Editing a nanobody against a bacterial tRNA methyltransferase

Our target was a putative bacterial tRNA (cytidine(34)-2'-O)-methyltransferase, possibly just one domain of it. The site was a stretch of beta strand, together with the loops and helices around it.

The target's sequence was: MKAHIITSPTLHLVLDRPCIAGNIAAIVRLSVATQCAVHVCGPLIFDKADRTKWRAGLDYFFGARLHFHQSLERCLALLGQEPWLLEVGSERRPWDVSLVRSSVVVLGPETGSIKSNIIEHYRDRMISLPQIGPVRSLNLAQCAAIVSFEAIRQQLKNDA

The binder was a 126-residue nanobody, which started as: QVQLQESGGGLVQAGGSLRLSCAASGNISRFFYMGWYRQAPGKERELVASIINRDSIEYADSVKGRFTISRDNAKNTVYLQMNSLKPEDTAVYYCAADRGIPGILITFTGGEAEYWGQGTQVTVSS

Predicted starting complex, target first:
Amino acid sequence: MKAHIITSPTLHLVLDRPCIAGNIAAIVRLSVATQCAVHVCGPLIFDKADRTKWRAGLDYFFGARLHFHQSLERCLALLGQEPWLLEVGSERRPWDVSLVRSSVVVLGPETGSIKSNIIEHYRDRMISLPQIGPVRSLNLAQCAAIVSFEAIRQQLKNDA
Amino acid sequence: QVQLQESGGGLVQAGGSLRLSCAASGNISRFFYMGWYRQAPGKERELVASIINRDSIEYADSVKGRFTISRDNAKNTVYLQMNSLKPEDTAVYYCAADRGIPGILITFTGGEAEYWGQGTQVTVSS
Repeated sequence: MKAHIITSPTLHLVLDRPCIAGNIAAIVRLSVATQCAVHVCGPLIFDKADRTKWRAGLDYFFGARLHFHQSLERCLALLGQEPWLLEVGSERRPWDVSLVRSSVVVLGPETGSIKSNIIEHYRDRMISLPQIGPVRSLNLAQCAAIVSFEAIRQQLKNDA
Repeated sequence: QVQLQESGGGLVQAGGSLRLSCAASGNISRFFYMGWYRQAPGKERELVASIINRDSIEYADSVKGRFTISRDNAKNTVYLQMNSLKPEDTAVYYCAADRGIPGILITFTGGEAEYWGQGTQVTVSS
């Protein structure tokens, strides 16, 4: 199917130092369904055995676009556009901003936050999911799914 | 198991040339991605040159026109021809390779490649 080759993805999903292999695999699967490009930015803390194992879990996700970068800074420079940063602590929501095709959304590691120099540089582009209940935070792959489908909602409306 | 071995490093005067080789051994017959990285003292490891499949080649801006990457797919070997060497090219050079994943477009500008060599020192004296 030629449609699996995307020149203008729904989003560029940029993962800053993800540390749980199952989340990466889930996001890659999501990206096939949503036609996103996935960027994994180091340094990564997985040991060698875990790296081999989680890659084996990606078999048969045909059409995925997966890009590895040495750092978030190098990734953002290559993409060449201002990112949205999905973090806690902003009143701005994904539905308050324009998520056009090929927009860049950065998600931080499961056990921390996006690099502080990036947050400081892009403070005006922070977006947050509202926390209504008593749970501290959503899983990384759940966050990716929410922002991806909000982008789809916006993009389908604009394409109509 | 799969092992990558770099060779060809050494001491050379500015303006000189070196050719690095990286050979894979073990029970794997082909890599989708092969590349060269370097790390100077006190600096982050950086991509120098990479080749995906046969003809998708990327170079760092600092080496364009001076370095040439090539590969021999039959031998699972990647080469880096380094011409017009400068003292700032002094670093440990690492080979990296990745088998890829069927049906997935995978690229590396750095970071999480599957296999890495132990490095070879290149020293360029002024």

Every structure and outcome here was computed, and none was measured. Residues are numbered sequentially along each chain, not by an antibody scheme.

At the start, the nanobody's CDR3 loop lay along the target strand. Binder Gly103, Leu105, Thr107 and Thr109 formed a ladder of backbone hydrogen bonds with target Gly63, Ala64, Leu66 and Phe68, with hydrophobic side chains packed alongside. Binder Asp98 and Glu112 made salt bridges to target Arg55 and Arg51, respectively. Each candidate was made from, and compared with, the best design so far, which I'll call the incumbent.

The first candidate, G110F, was predicted to impair binding. Binder Gly110 had only grazed target Phe68, His69 and Gln70, and with phenylalanine the nanobody could not be placed reliably. Perhaps the ring lacked room, or the loop needed glycine's flexibility. Glycine stayed.

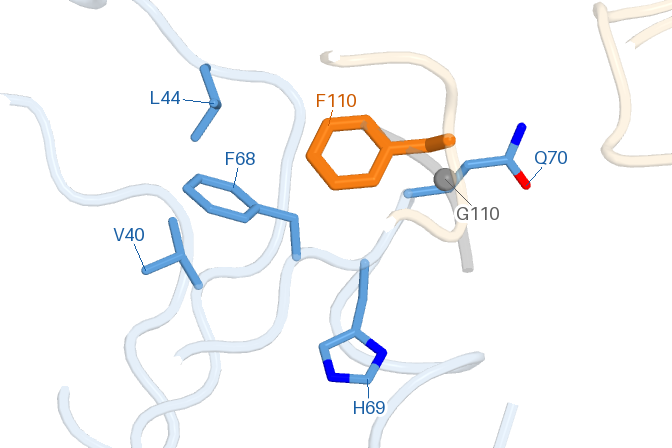
G110F is shown with the old side chain in gray, the new one in orange, and target Val40, Leu44, Phe68, His69 and Gln70 in blue. Dashes in these pictures mark polar contacts in a single prediction; the text counts only contacts that most of the models share.

F108P scored below the incumbent and was dropped. Binder Phe108 had rested against target Phe68, whereas the proline version had no dependable binding arrangement. Proline removes the aromatic ring and constrains the backbone, which plausibly disturbed the strand pairing on either side.

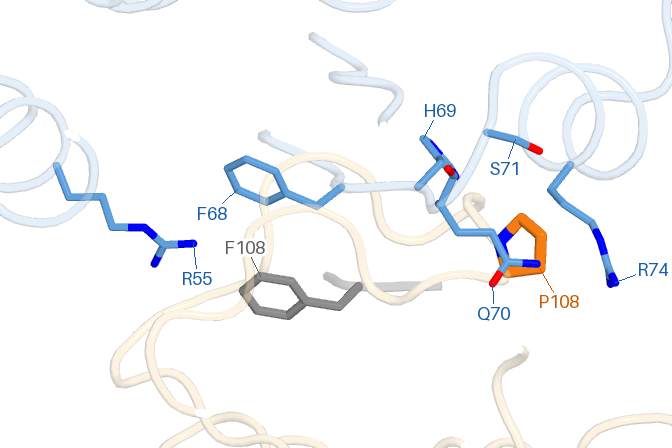
F108P is laid onto the earlier design's pose, with target Arg55, Phe68, His69, Gln70, Ser71 and Arg74.

Next came L105V, which was predicted to weaken binding. Binder Leu105 had bonded through its backbone to target Ala64 and Leu66 while its side chain lay against Arg65. The valine complex was too uncertain to interpret. Valine usually suits strands, so the cause was unclear, and leucine remained.

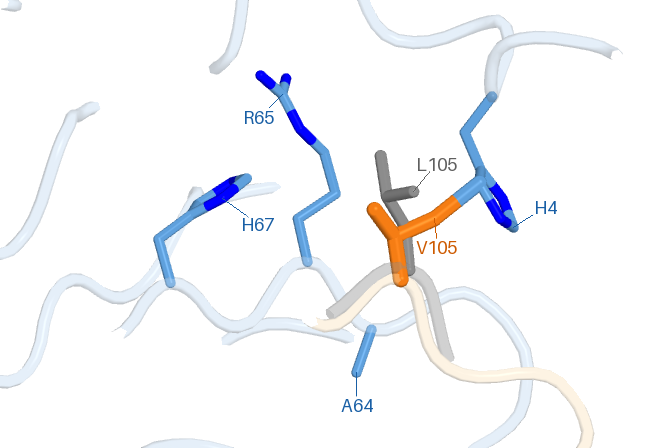
L105V appears beside target His4, Ala64, Arg65 and His67.

With D98I, the nanobody was predicted to bind worse. Isoleucine cannot replace the salt bridge from binder Asp98 to target Arg55, and no convincing complex emerged. The lost charge pairing was a likely cause, and aspartate was kept.

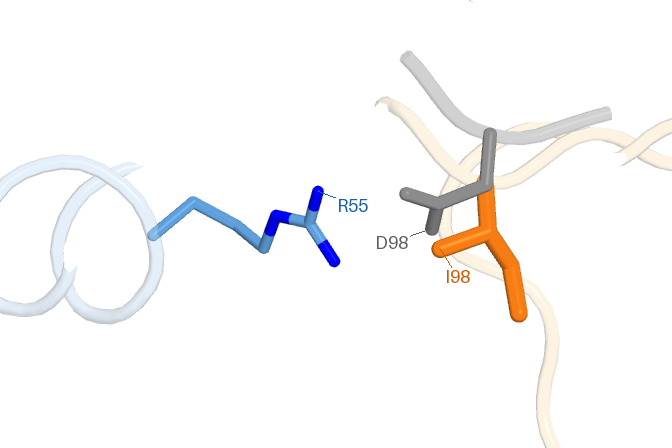
D98I is shown with target Arg55.

The pair F108Q and G110T scored below the incumbent. A polar side chain replaced the binder's ring against target Phe68, a branched one replaced the nearby glycine, and the nanobody's placement became uncertain. Either edit could have been responsible, and neither was carried forward.

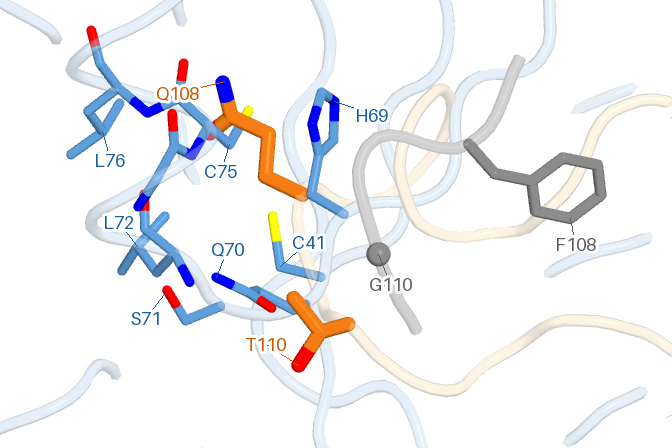
F108Q and G110T are laid onto the earlier design's pose, with target Cys41, His69, Gln70, Ser71, Leu72, Arg74, Cys75 and Leu76.

Together, I101V, F108H and G110E were predicted to diminish binding. Binder Ile101 had touched target Arg55 and Leu58. This candidate shortened it, made the ring at 108 more polar and put a charge at 110. No trustworthy structure resulted, and the effects could not be separated. The starting design remained the incumbent.

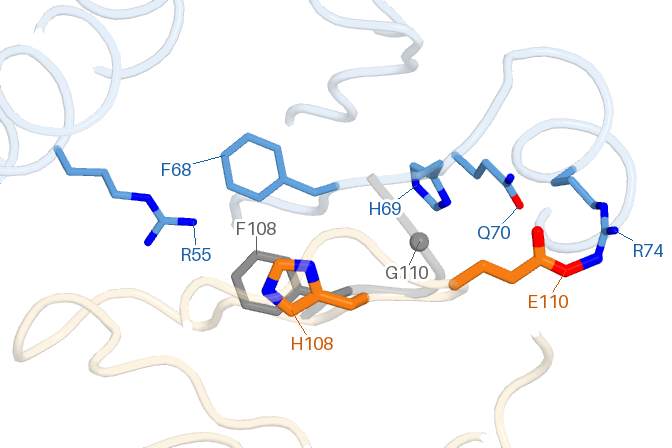
G110E and F108H appear with target Arg55, Phe68, His69, Gln70 and Arg74.

L105W was predicted to improve binding. Tryptophan kept the backbone bonds to target Ala64 and Leu66 and the packing against Arg65, and it also reached His4. Next door, binder Ile104 exchanged target Phe61 for Leu66. The broad indole ring may have covered this surface more fully than leucine did. This candidate became the incumbent.

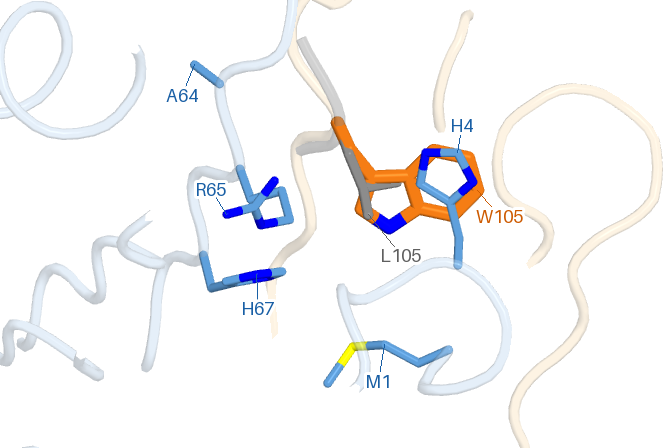
L105W is shown among target Met1, His4, Ala64, Arg65 and His67.

F108W scored far below that incumbent. Where binder Phe108 had met target Phe68, tryptophan left no reliable picture of the complex. The larger ring may have been hard to accommodate in this version of the loop, and the candidate was set aside.

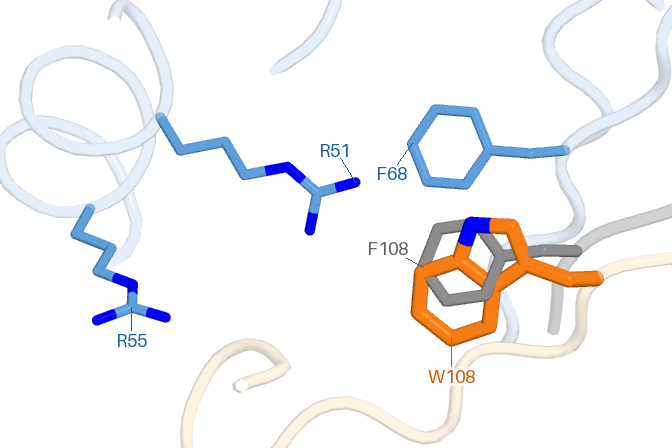
F108W appears with target Arg51, Arg55 and Phe68.

The candidate combining I104V and E112D was predicted to bind better. Binder Val104 still touched target Ala64 and Leu66, though no longer Leu58. In the incumbent, binder Glu112 had been packing only against target Phe68, while Asp112 met Leu44 as well. Each edit removed a carbon while preserving the side chain's character, perhaps letting the loop settle more snugly. Both were carried forward, their separate contributions unknown.

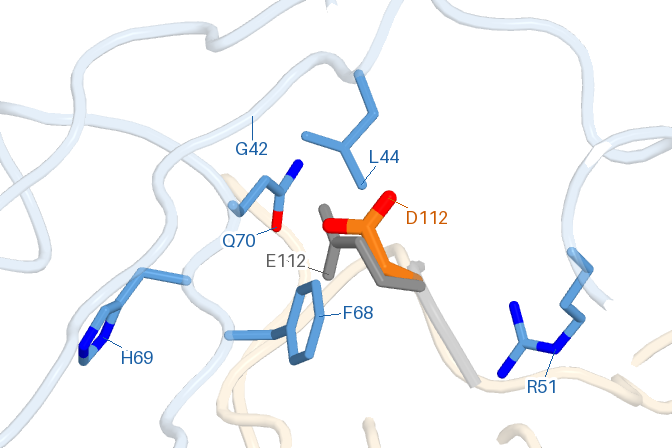
E112D is shown with target Gly42, Leu44, Arg51, Phe68, His69 and Gln70.

G100S was predicted to weaken binding sharply. The backbone of binder Gly100 had hydrogen-bonded to target Arg55, and with serine the nanobody found no well-defined position. Glycine can adopt backbone angles that other residues resist, and that bond may have depended on them. The edit was discarded.

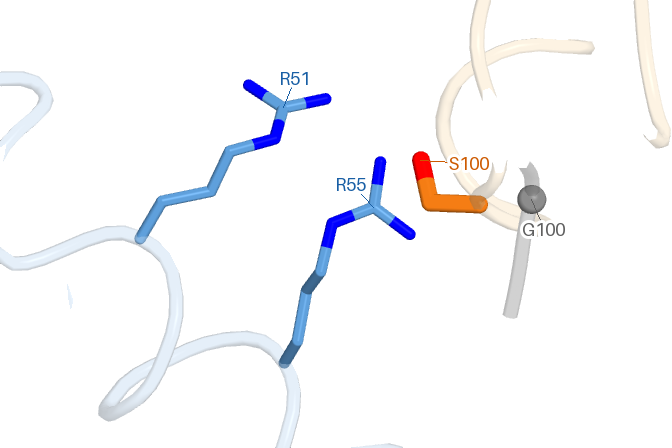
G100S is laid onto the earlier design's pose, beside target Arg51 and Arg55.

Then W105L restored the original leucine, and it scored far below the incumbent. The backbone bonds to target Ala64 and Leu66 survived, but the side chain shifted from Arg65 to His67. Binder Val104 and Ile106 both lost their packing against target Leu66, and binder Asp112 lost target Leu44. Position 105 therefore seemed to influence how the rest of the loop sat. The incumbent was unchanged.

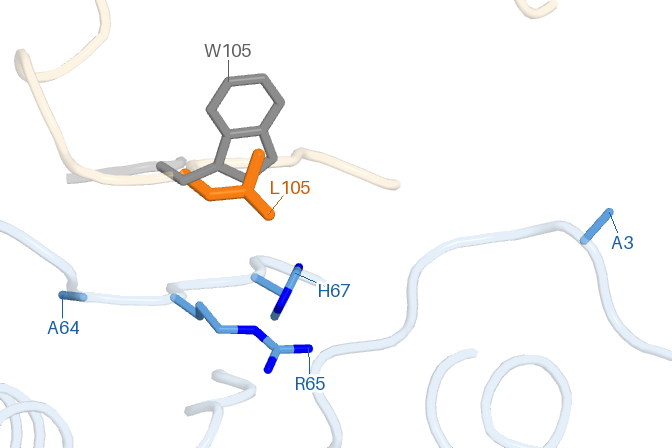
W105L appears beside target Ala3, Ala64, Arg65 and His67.

As a group, N53L, S56D and T107V were predicted to impair binding severely. Binder Asn53 and Ser56, in CDR2, had made no lasting contact with the target. Binder Thr107 had paired with the backbone of target Leu66 and Phe68 and hydrogen-bonded to His67. Valine has threonine's shape without its hydroxyl, which made that edit a natural suspect. But the new complex was poorly defined, and the CDR2 edits could have contributed. All were dropped.

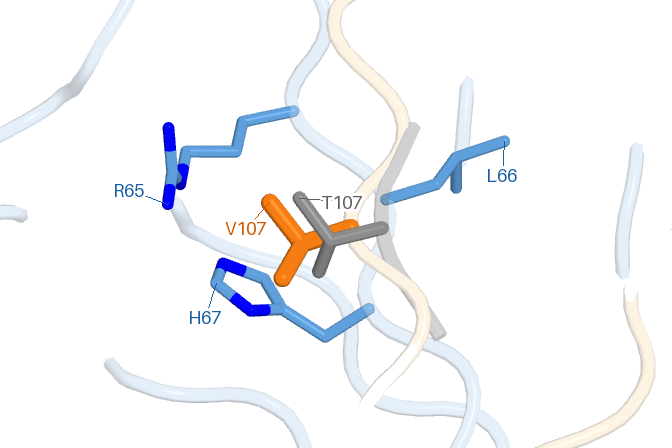
T107V is shown with target Arg65, Leu66 and His67.

Another candidate carried W105S, F108W and T109N, and was predicted to strengthen binding. Binder Ser105 preserved tryptophan's backbone bonds and its contact with target Arg65, and binder Trp108 lay against target Phe68. Like the threonine before it, binder Asn109 bonded to target Phe68 and His69, but it added a backbone bond with Gln70, a hydrogen bond to Arg74 and packing against His69. Elsewhere, the backbone of binder Leu47 bonded to target Gln70, and binder Thr107 pressed against target His67. Binder Ile106 lost target Leu66, and binder Asp112 lost target Phe68.

This became the incumbent. Notice that F108W had scored far lower alone, so its effect apparently depended on its neighbours, and that a large ring at 105 was dispensable here. The wider polar network around Asn109 was an appealing explanation for the gain, but no candidate isolated it.

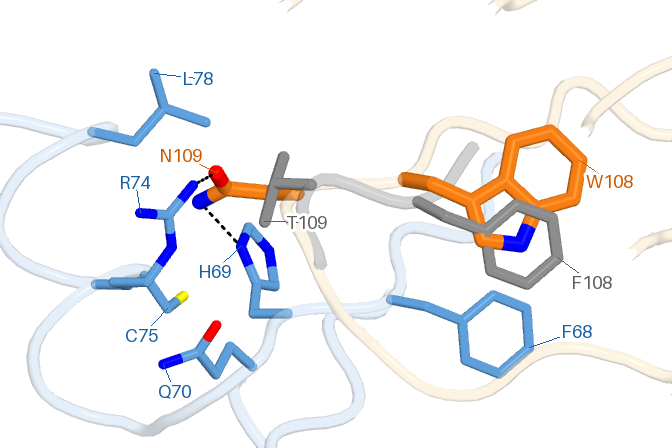
T109N and F108W appear with target Phe68, His69, Gln70, Arg74, Cys75 and Leu78.

On its own, I101V was predicted to boost binding, and it was kept. Valine touched target Leu58 as isoleucine had, while binder Glu44, in the framework, gained contact with target Pro43 and binder Asp112 regained target Phe68. The shorter side chain may have allowed a small repositioning. Its earlier appearance, among other edits and on a different incumbent, had been a poor guide.

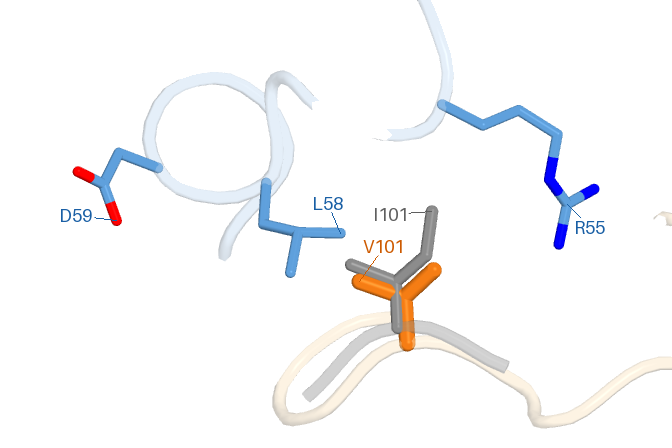
I101V is shown beside target Arg55, Leu58 and Asp59.

F32K, in CDR1, scored above the incumbent and replaced it. Neither phenylalanine nor lysine at this binder position touched the target consistently, so the contacts did not explain the result.

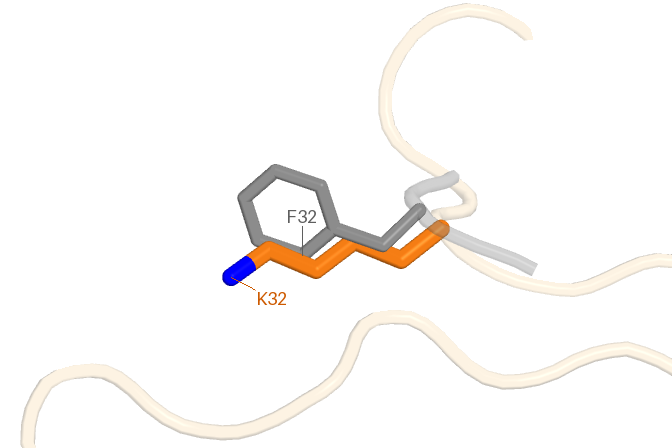
F32K is shown with no target residue close enough to be drawn.

That candidate was the best overall. It carried F32K, I101V, I104V, L105S, F108W, T109N and E112D relative to the start, had a confidently modelled interface, and was predicted to bind far better than the starting nanobody.

Its sequence was: QVQLQESGGGLVQAGGSLRLSCAASGNISRFKYMGWYRQAPGKERELVASIINRDSIEYADSVKGRFTISRDNAKNTVYLQMNSLKPEDTAVYYCAADRGVPGVSITWNGGDAEYWGQGTQVTVSS

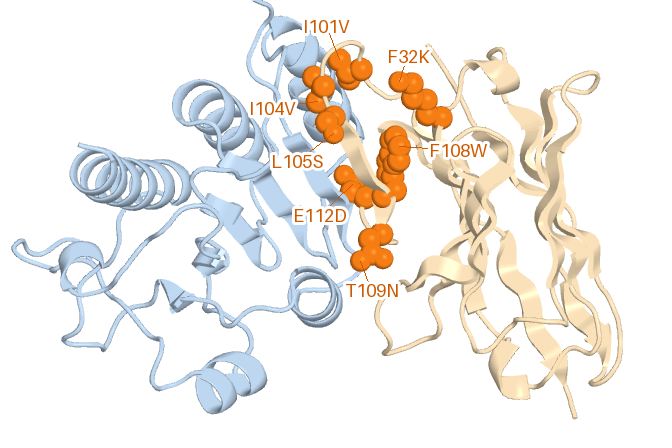
The whole final complex is shown with the target in pale blue, the binder in pale orange, and side chains that differ from the start as orange spheres.

So what does this target want from a binder? The predictions favored a CDR3 that paired its backbone, through positions 103, 105, 107 and 109, with the target from Gly63 to Gln70. They favored compact valines at binder 101 and 104 against target Leu58 and Ala64, and isoleucine at 106 with a hydrophobic aromatic at 108 against target Phe68. On the polar side, they favored binder Thr107 at target His67, binder Asn109 at target His69 and Arg74, and acidic residues at binder 98 and 112 facing target Arg55 and Arg51. At binder 105, beside target Arg65, tryptophan served, as did serine in the company of Trp108 and Asn109.

Within the binder, the predictions argued against replacing Gly100 or Gly110, removing the charge at 98, and using leucine or valine at 105. At 108, they disfavored proline, and also tryptophan introduced alone. More tentatively, since these edits came only in groups, they discouraged polar residues at 108 and the loss of the hydroxyl at 107.